# Design review: a minibinder against a Zooshikellaceae antitermination protein

Target, an antitermination protein from Zooshikellaceae or possibly one domain of it: MANASVMALLGHRTVQHDAIPGGISRLTAEDVAGALGMADISREAYLFGLLKYVGDKTVIHELDKLTQRAVILFGLRNKWRAPFADDDKRSMFFFLQLGRLVINELVGENICPTCNGTGVYIAKARKCSCSNGRRPMPKASMAKFCGMKPEAWKKTWHDRYTACVAEFYLWETEITTAISSKINLFQQTS

Starting binder, 63 residues: MSEEEVEKILDKVIDEFQEFERKNHHHDYNGFFHDFYSDYDSFFGSSSKDLFEKLREIFRFFL

Co-folded model of the target and the binder:
């Protein structure tokens, strides 16, 4: 799990609060990038941290490559069978799209298109049916993106997708541990 | 085939896929994607025959 204290400083919060006068209410992008650069963490965790918490979009292509590779290797290590047994191209493309789906879950905003992230229907002053302005991708949409019938996706591949996502939470643990360690050091020496 | 050989082949495949995506501006982290079969046909329609054979070798491990 991510360090809740660090997540609050990174601005991943549901409630705003006033900054302490003369103190740091949140980290700057430079503070985070510096902490990540000084940490002994994996390349994958470093790039993920830069993308998610610094907003550095230049790392997207390398991170996508590493994620897509990791998802395919994860499938091999878990001895998953090809989703389309007699269509090697379709099965490979499926795994490429699965990798895209995984990293979208980790770094995507999932903004509800109905309310544009506000959580309300502005013209009707009613609460949107979404999850506070966020819309998790429906399972049927995940299946369509991967070129699979929703029934087959729900039966087998959604759980496998979830296992892929859970594996990547280890990256977030590395990041929040590294940032927390360096934040404490900066605060002690200031 | 070793995991190292699989990684080498995957790197080449993923590099080609990312170049395809750059040319077609398909990258979107909000989950709203292009049609799978349109992208599939376009990607493999431009892919080399050598890449297709490497894909077949990888996916034998999923059988």
């Amino acid at each position: 799990m991510a360090n809740a204290s660090v997540m609050a400083l990174l601005g991943h919060r549901t409630v705003q609060h006033d900054a302490i006068p003369g103190g740091i209410s949140r980290l700057t992008a430079e503070d985070v990038a510096g902490a990540l650069g000084m940490a002994d963490i994996s390349r994958e965790a470093y790039l993920f941290g830069l993308l998610k918490y610094v907003g550095d979009k230049t790392v997207i292509h390398e991170l996508d490559k590493l994620t897509q590779r990791a998802v395919i290797l994860f499938g091999l290590r878990n001895k998953w069978r090809a989703p389309f047994a007699d269509d090697d191209k379709r099965s490979m493309f499926f795994f490429l799209q699965l990798g895209r789906l995984v990293i979208n879950e980790l770094v995507g905003e999932n903004i509800c298109p109905t309310c544009n992230g506000t959580g309300v229907y502005i013209a009707k002053a009613r609460k949107c049916s979404c999850s506070n302005g966020r819309r998790p991708m429906p399972k049927a949409s995940m299946a369509k993106f991967c070129g699979m019938k929703p029934e087959a996706w729900k039966k087998t591949w959604h759980d496998r997708y979830t296992a892929c996502v859970a594996e990547f939470y280890l990256w977030e643990t590395e990041i929040t541990t590294a940032i927390s360690s360096k934040i404490n050091l900066f605060q002690q020496t200031s | 085939m070793s995991e190292e050989e699989v990684e080498k082949i995957l790197d080449k495949v993923i590099d080609e896929f990312q170049e395809f995506e750059r040319k077609n501006h398909h990258h979107d982290y909000n989950g709203f994607f292009h049609d799978f079969y349109s992208d599939y046909d376009s990607f493999f329609g431009s892919s080399s025959k050598d890449l297709f054979e490497k894909l077949r070798e990888i996916f034998r491990f999923f059988l």

The site was largely helical, with a hydrophobic surface (I72, L73, L76, M92, F93, F95, L96) bordered by charged residues (D64, K65, R69, D88, K89, R90, R100). The binder's first helix ran along target K65 to L73, its second covered F93, and its third lay over M92 and F95. All structures and binding outcomes here were predicted by computation, not measured.

Each variant was built on the best design so far, called the template.

## 1. Y40K

Benchmarked against the starting design, Y40K ranked higher for predicted binding and became the template. In the second helix, Y40 had hydrogen-bonded to target D87 and rested against K89, R90 and F93. Lysine lost that bond but kept the packing, while binder F44 gained contact with target M92, and binder F62 with target W80. A flexible chain may have suited this charged edge better than a ring.

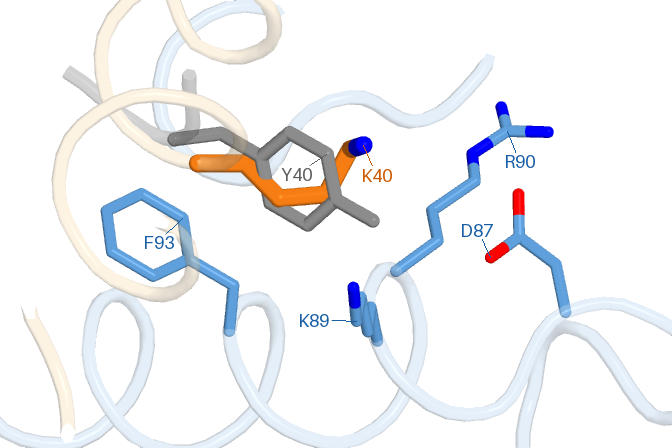
Y40K beside target D87, K89, R90 and F93, with the old side chain gray, the new one orange and target residues blue. These views use one predicted model apiece and draw its polar contacts as dashes; the text counts only contacts that most of the models share.

## 2. F52Y

The binder was changed by F52Y, with no net effect on modelled binding. Either ring at this third-helix position lay against target K89 and M92, so the hydroxyl apparently added little, although binder E3 gained a salt bridge to target R77. The template kept F52.

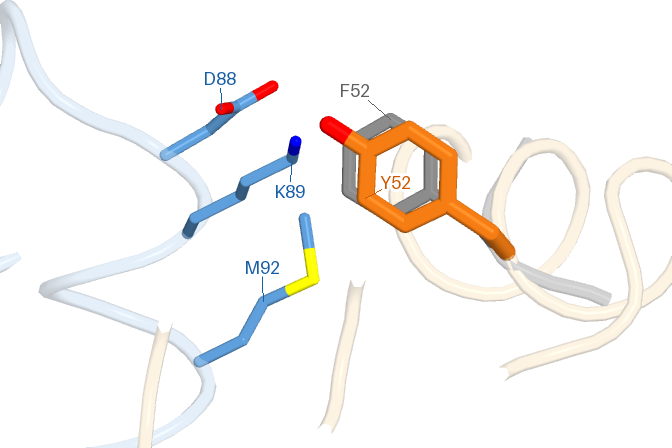
F52Y with target D88, K89 and M92.

## 3. Q18H

The prediction placed Q18H below the template, and it was dropped. In the first helix, glutamine's hydrogen bond to the backbone of target H61 gave way to a histidine bond to Q68 and packing against D64 and K65. The pose shifted: some contacts formed, but binder F17 left target Q68 and binder F36 left target R90. That rearrangement may have outweighed the local gains.

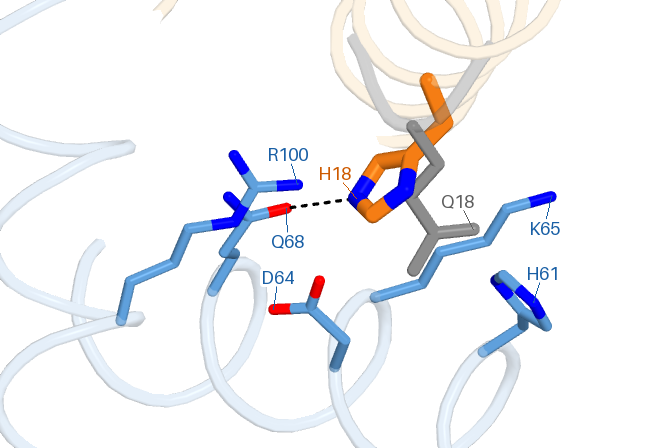
Q18H among target H61, D64, K65, Q68 and R100.

## 4. I58E

Against the template, I58E ranked far lower for predicted binding and was discarded. I58, in the third helix, had only grazed target L76, yet the variant could not be placed reliably. A carboxylate may have been costly near that leucine, or may have disturbed the binder's own packing.

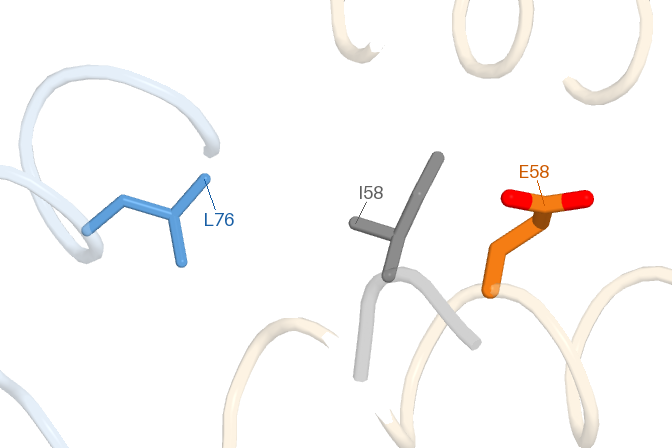
I58E near target L76.

## 5. L10P/F52M

The binder received L10P/F52M, and modelled binding was severely impaired. L10 had nestled against target R69, I72 and L73, and binder F52 against target K89 and M92; no dependable pose remained. Proline probably disrupted the first helix, though neither mutation was tested alone. Neither was kept.

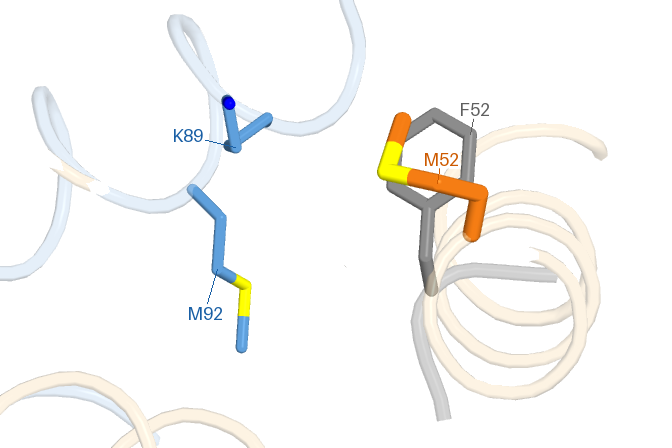
F52M with target K89 and M92.

## 6. D11Y/F36L

Computation put D11Y/F36L far below the template, which stood. First-helix D11 had formed a salt bridge with target R69, while second-helix F36 had sat among target R90, F93, F94, Q97, C146 and G147. The variant's pose was uncertain. Losing the charge, the large ring or both could have been responsible.

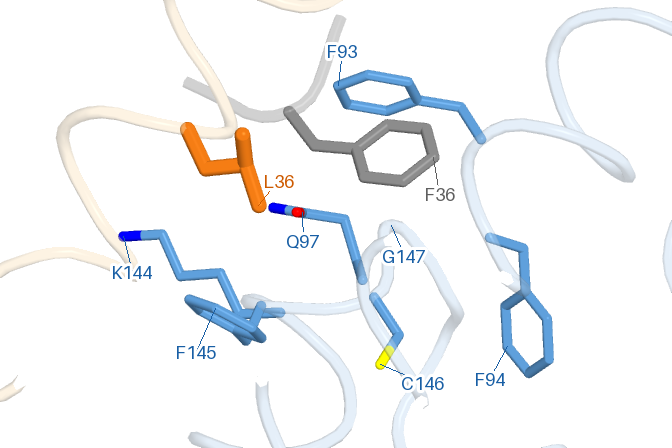
F36L, with the variant laid onto the earlier design's pose, among target F93, F94, Q97, F145, C146 and G147.

## 7. Q18S

Compared with the template, Q18S ranked about equally for predicted binding and was not adopted. Serine gave up the backbone hydrogen bond to target H61 and touched K65, while binder F17 and E21 gained packing against target R100. The glutamine bond therefore seemed dispensable.

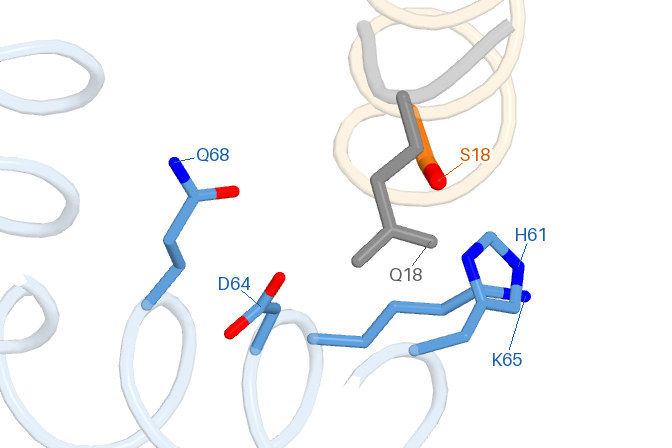
Q18S with target H61, D64, K65 and Q68.

## 8. V6K

V6K was introduced, and a steep fall in predicted binding followed. V6, in the first helix, had only brushed target L73 and L76, but lysine left no trustworthy pose. As with I58E, a charge beside these leucines may have been poorly tolerated. Valine stayed.

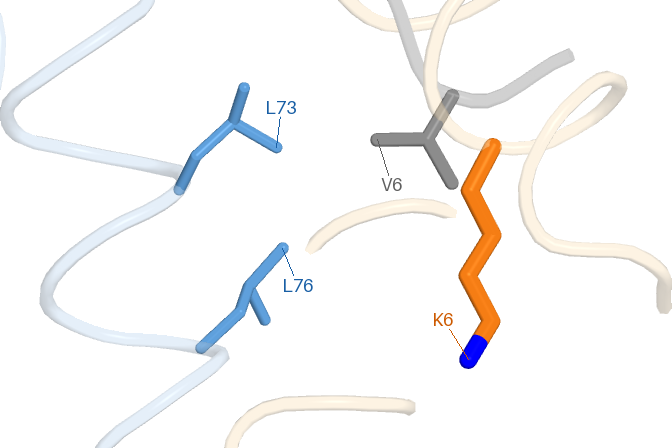
V6K near target L73 and L76.

## 9. S47T

Modelling placed S47T above the template, and it was carried forward. Neither serine nor threonine at this loop position held a steady contact with the target, so the contacts did not explain the gain.

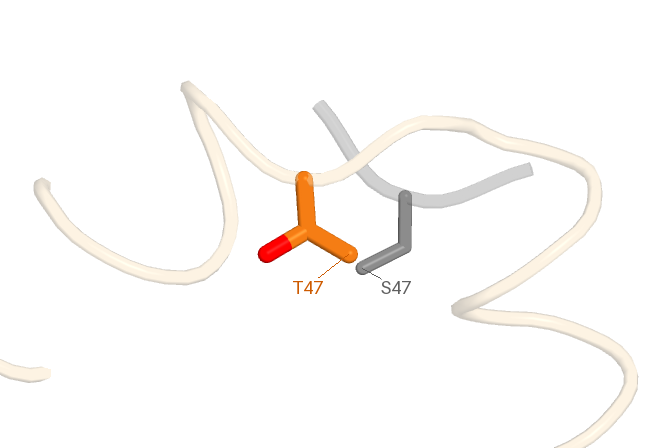
S47T, with no target residue close enough to be drawn.

## 10. G31V/K40W

Benchmarked against the new template, G31V/K40W ranked far lower for computed binding and was rejected. Loop residue G31 had skimmed target P113 and N116, whereas valine made no lasting contact. Tryptophan retained lysine's partners, target K89, R90 and F93, but binder F36 lost target F94 and Q97. The bulky ring may have displaced F36, or valine may have restricted the loop; the effects were not separated.

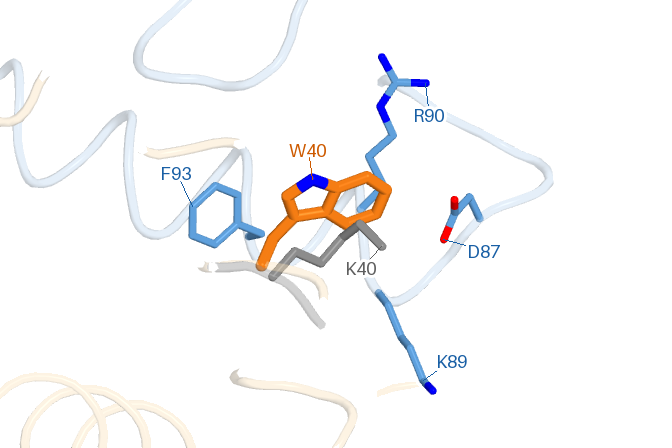
K40W with target D87, K89, R90 and F93.

## 11. F33H

The binder was changed by F33H, which enhanced predicted binding and gave the next template. By this stage loop residue F33 only grazed target K144, and histidine had no steady partner. However, binder F32 gained packing against target M137 and F145, and binder N30 hydrogen-bonded to the backbone of target E109. The smaller, more polar ring may have let its neighbors settle.

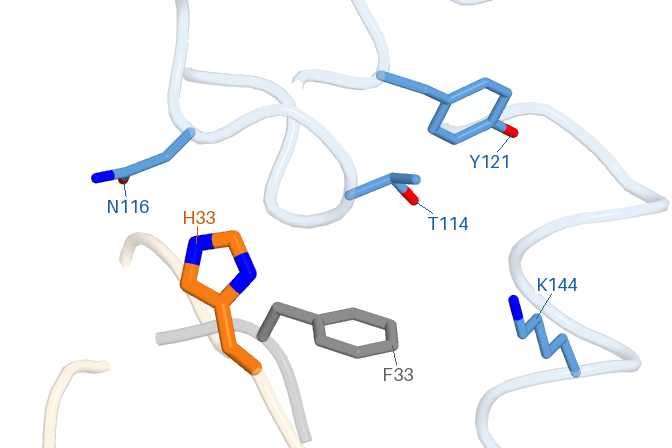
F33H near target T114, N116, Y121 and K144.

## 12. Q18H

On this template, the prediction placed Q18H about level, and Q18 stayed. Glutamine now hydrogen-bonded to target D64 and leaned on K65; histidine packed against both and bonded to Q68. Binder F17 and H27 also gained contacts with target R100. The contrast with variant 3 suggested that histidine's cost depended on the surrounding design.

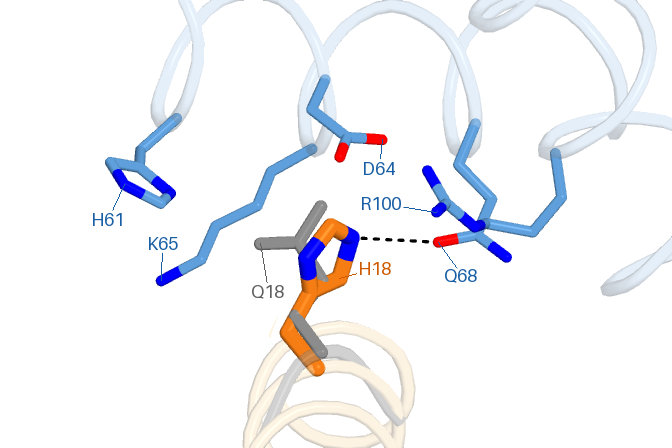
Q18H with target H61, D64, K65, Q68 and R100.

## 13. L55N

Relative to the template, L55N ranked far lower for modelled binding and was dropped. In the third helix, leucine had packed against target M92, which asparagine scarcely reached. A polar amide was probably a poor partner for the hydrophobic methionine, and may also have weakened the helix.

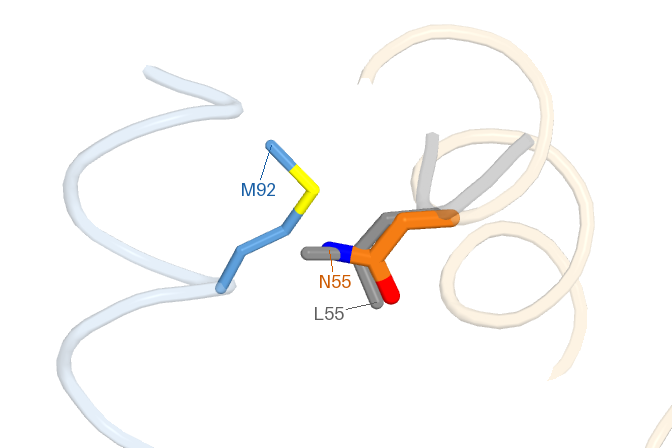
L55N beside target M92.

## 14. F32L

The F32L mutation brought no net change in predicted binding. In the loop, leucine preserved the packing against target M137 and F145 but lost P113, suggesting that an aliphatic side chain sufficed. The template retained F32.

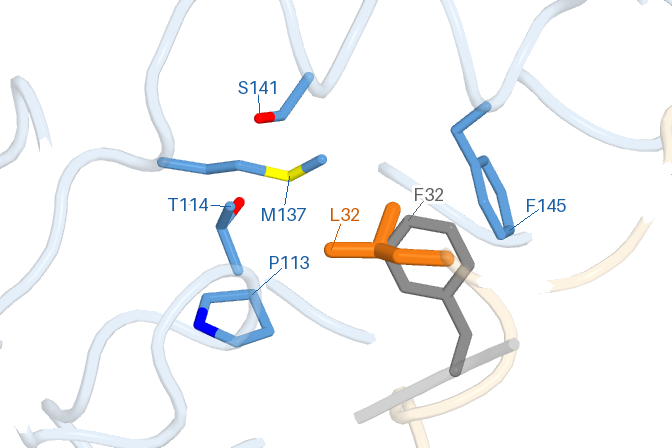
F32L, with the old binder laid onto the new pose, near target P113, T114, M137, S141 and F145.

## 15. F59Y

Computation put F59Y roughly level with the template, so it was not kept. Third-helix F59 had contacted target M92 and F95. Tyrosine held M92 but exchanged F95 for A82, D88 and S91, apparently an even trade.

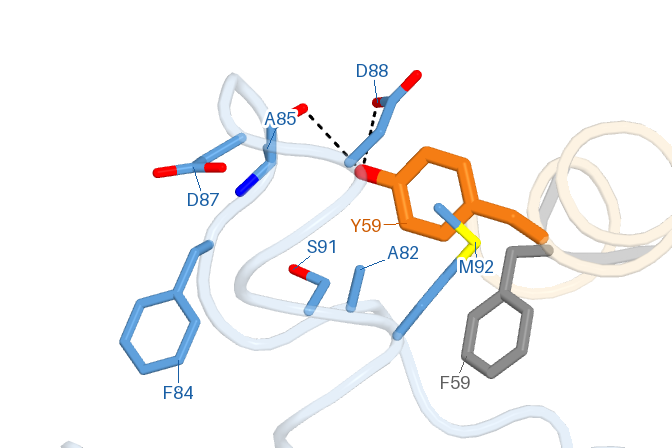
F59Y among target A82, D88, S91, M92 and their neighbors.

## 16. I14E

Set against the template, I14E ranked far lower for predicted binding and was discarded. In the first helix, I14 had lain against target K65, Q68 and R69, and glutamate yielded no reliable pose. Despite the nearby positive charges, this position probably needed to pack against the nonpolar stems of those side chains.

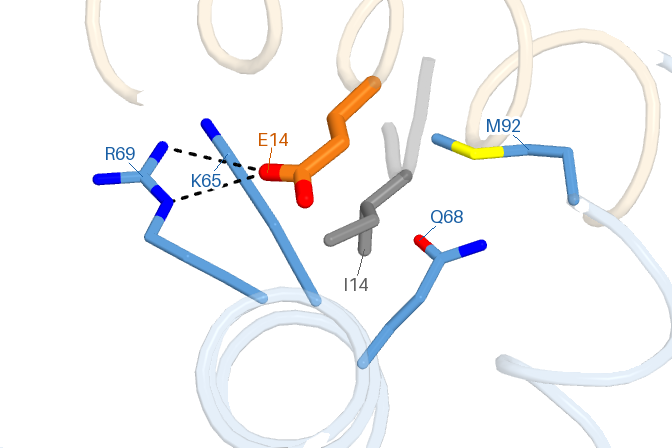
I14E with target K65, Q68, R69 and M92.

## 17. L55F/I58V

The binder received L55F/I58V, predicted binding improved, and both mutations were kept. F55 maintained leucine's contact with target M92 and also reached L96, while binder V58 lost isoleucine's faint touch on target L76. Binder F59 gained target A82 and S91. Broader hydrophobic coverage by F55 was a plausible cause, but neither mutation was isolated.

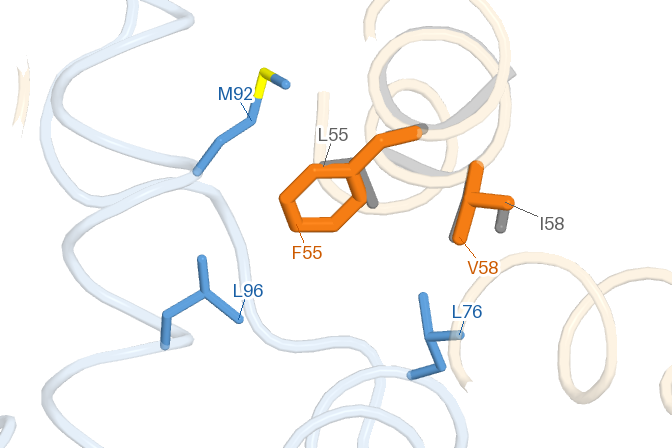
L55F/I58V with target L76, M92 and L96.

## The final design

The best design was variant 17, carrying F33H/Y40K/S47T/L55F/I58V. It ranked far above the start for predicted binding, and its interface was modelled with confidence.

Final sequence: MSEEEVEKILDKVIDEFQEFERKNHHHDYNGFHHDFYSDKDSFFGSTSKDLFEKFREVFRFFL

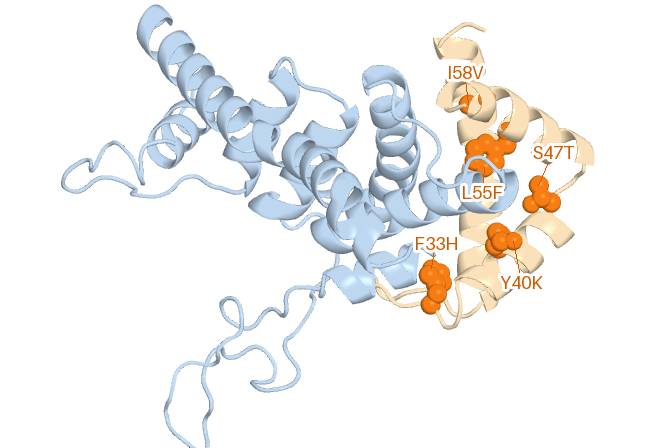
The final complex, with the target pale blue, the binder pale orange and side chains that differ from the start as orange spheres.

## What this target wants

The predictions favored a hydrophobic, largely aromatic binder face. Binder F17, F36, F43 and F44 surrounded target F93; binder F52, F55 and F59 covered target M92; and binder L10 and F62 met target I72. Position 55 did best with a large hydrophobic side chain, and position 14 appeared to need a nonpolar one. Around this core, binder D11, D15, E21 and R56 formed salt bridges with target R69, K65, R100 and D88, respectively, though none was tested alone.

At the binder's margins, the models preferred lysine at 40, histidine at 33 and threonine at 47. They tolerated serine at 18, leucine at 32 and tyrosine at 52 or 59. They disfavored lysine at 6, glutamate at 14 or 58, and asparagine at 55, so even hydrophobic residues with little target contact were risky places for a charge. They also argued against L10P/F52M, D11Y/F36L and G31V/K40W, but only as pairs.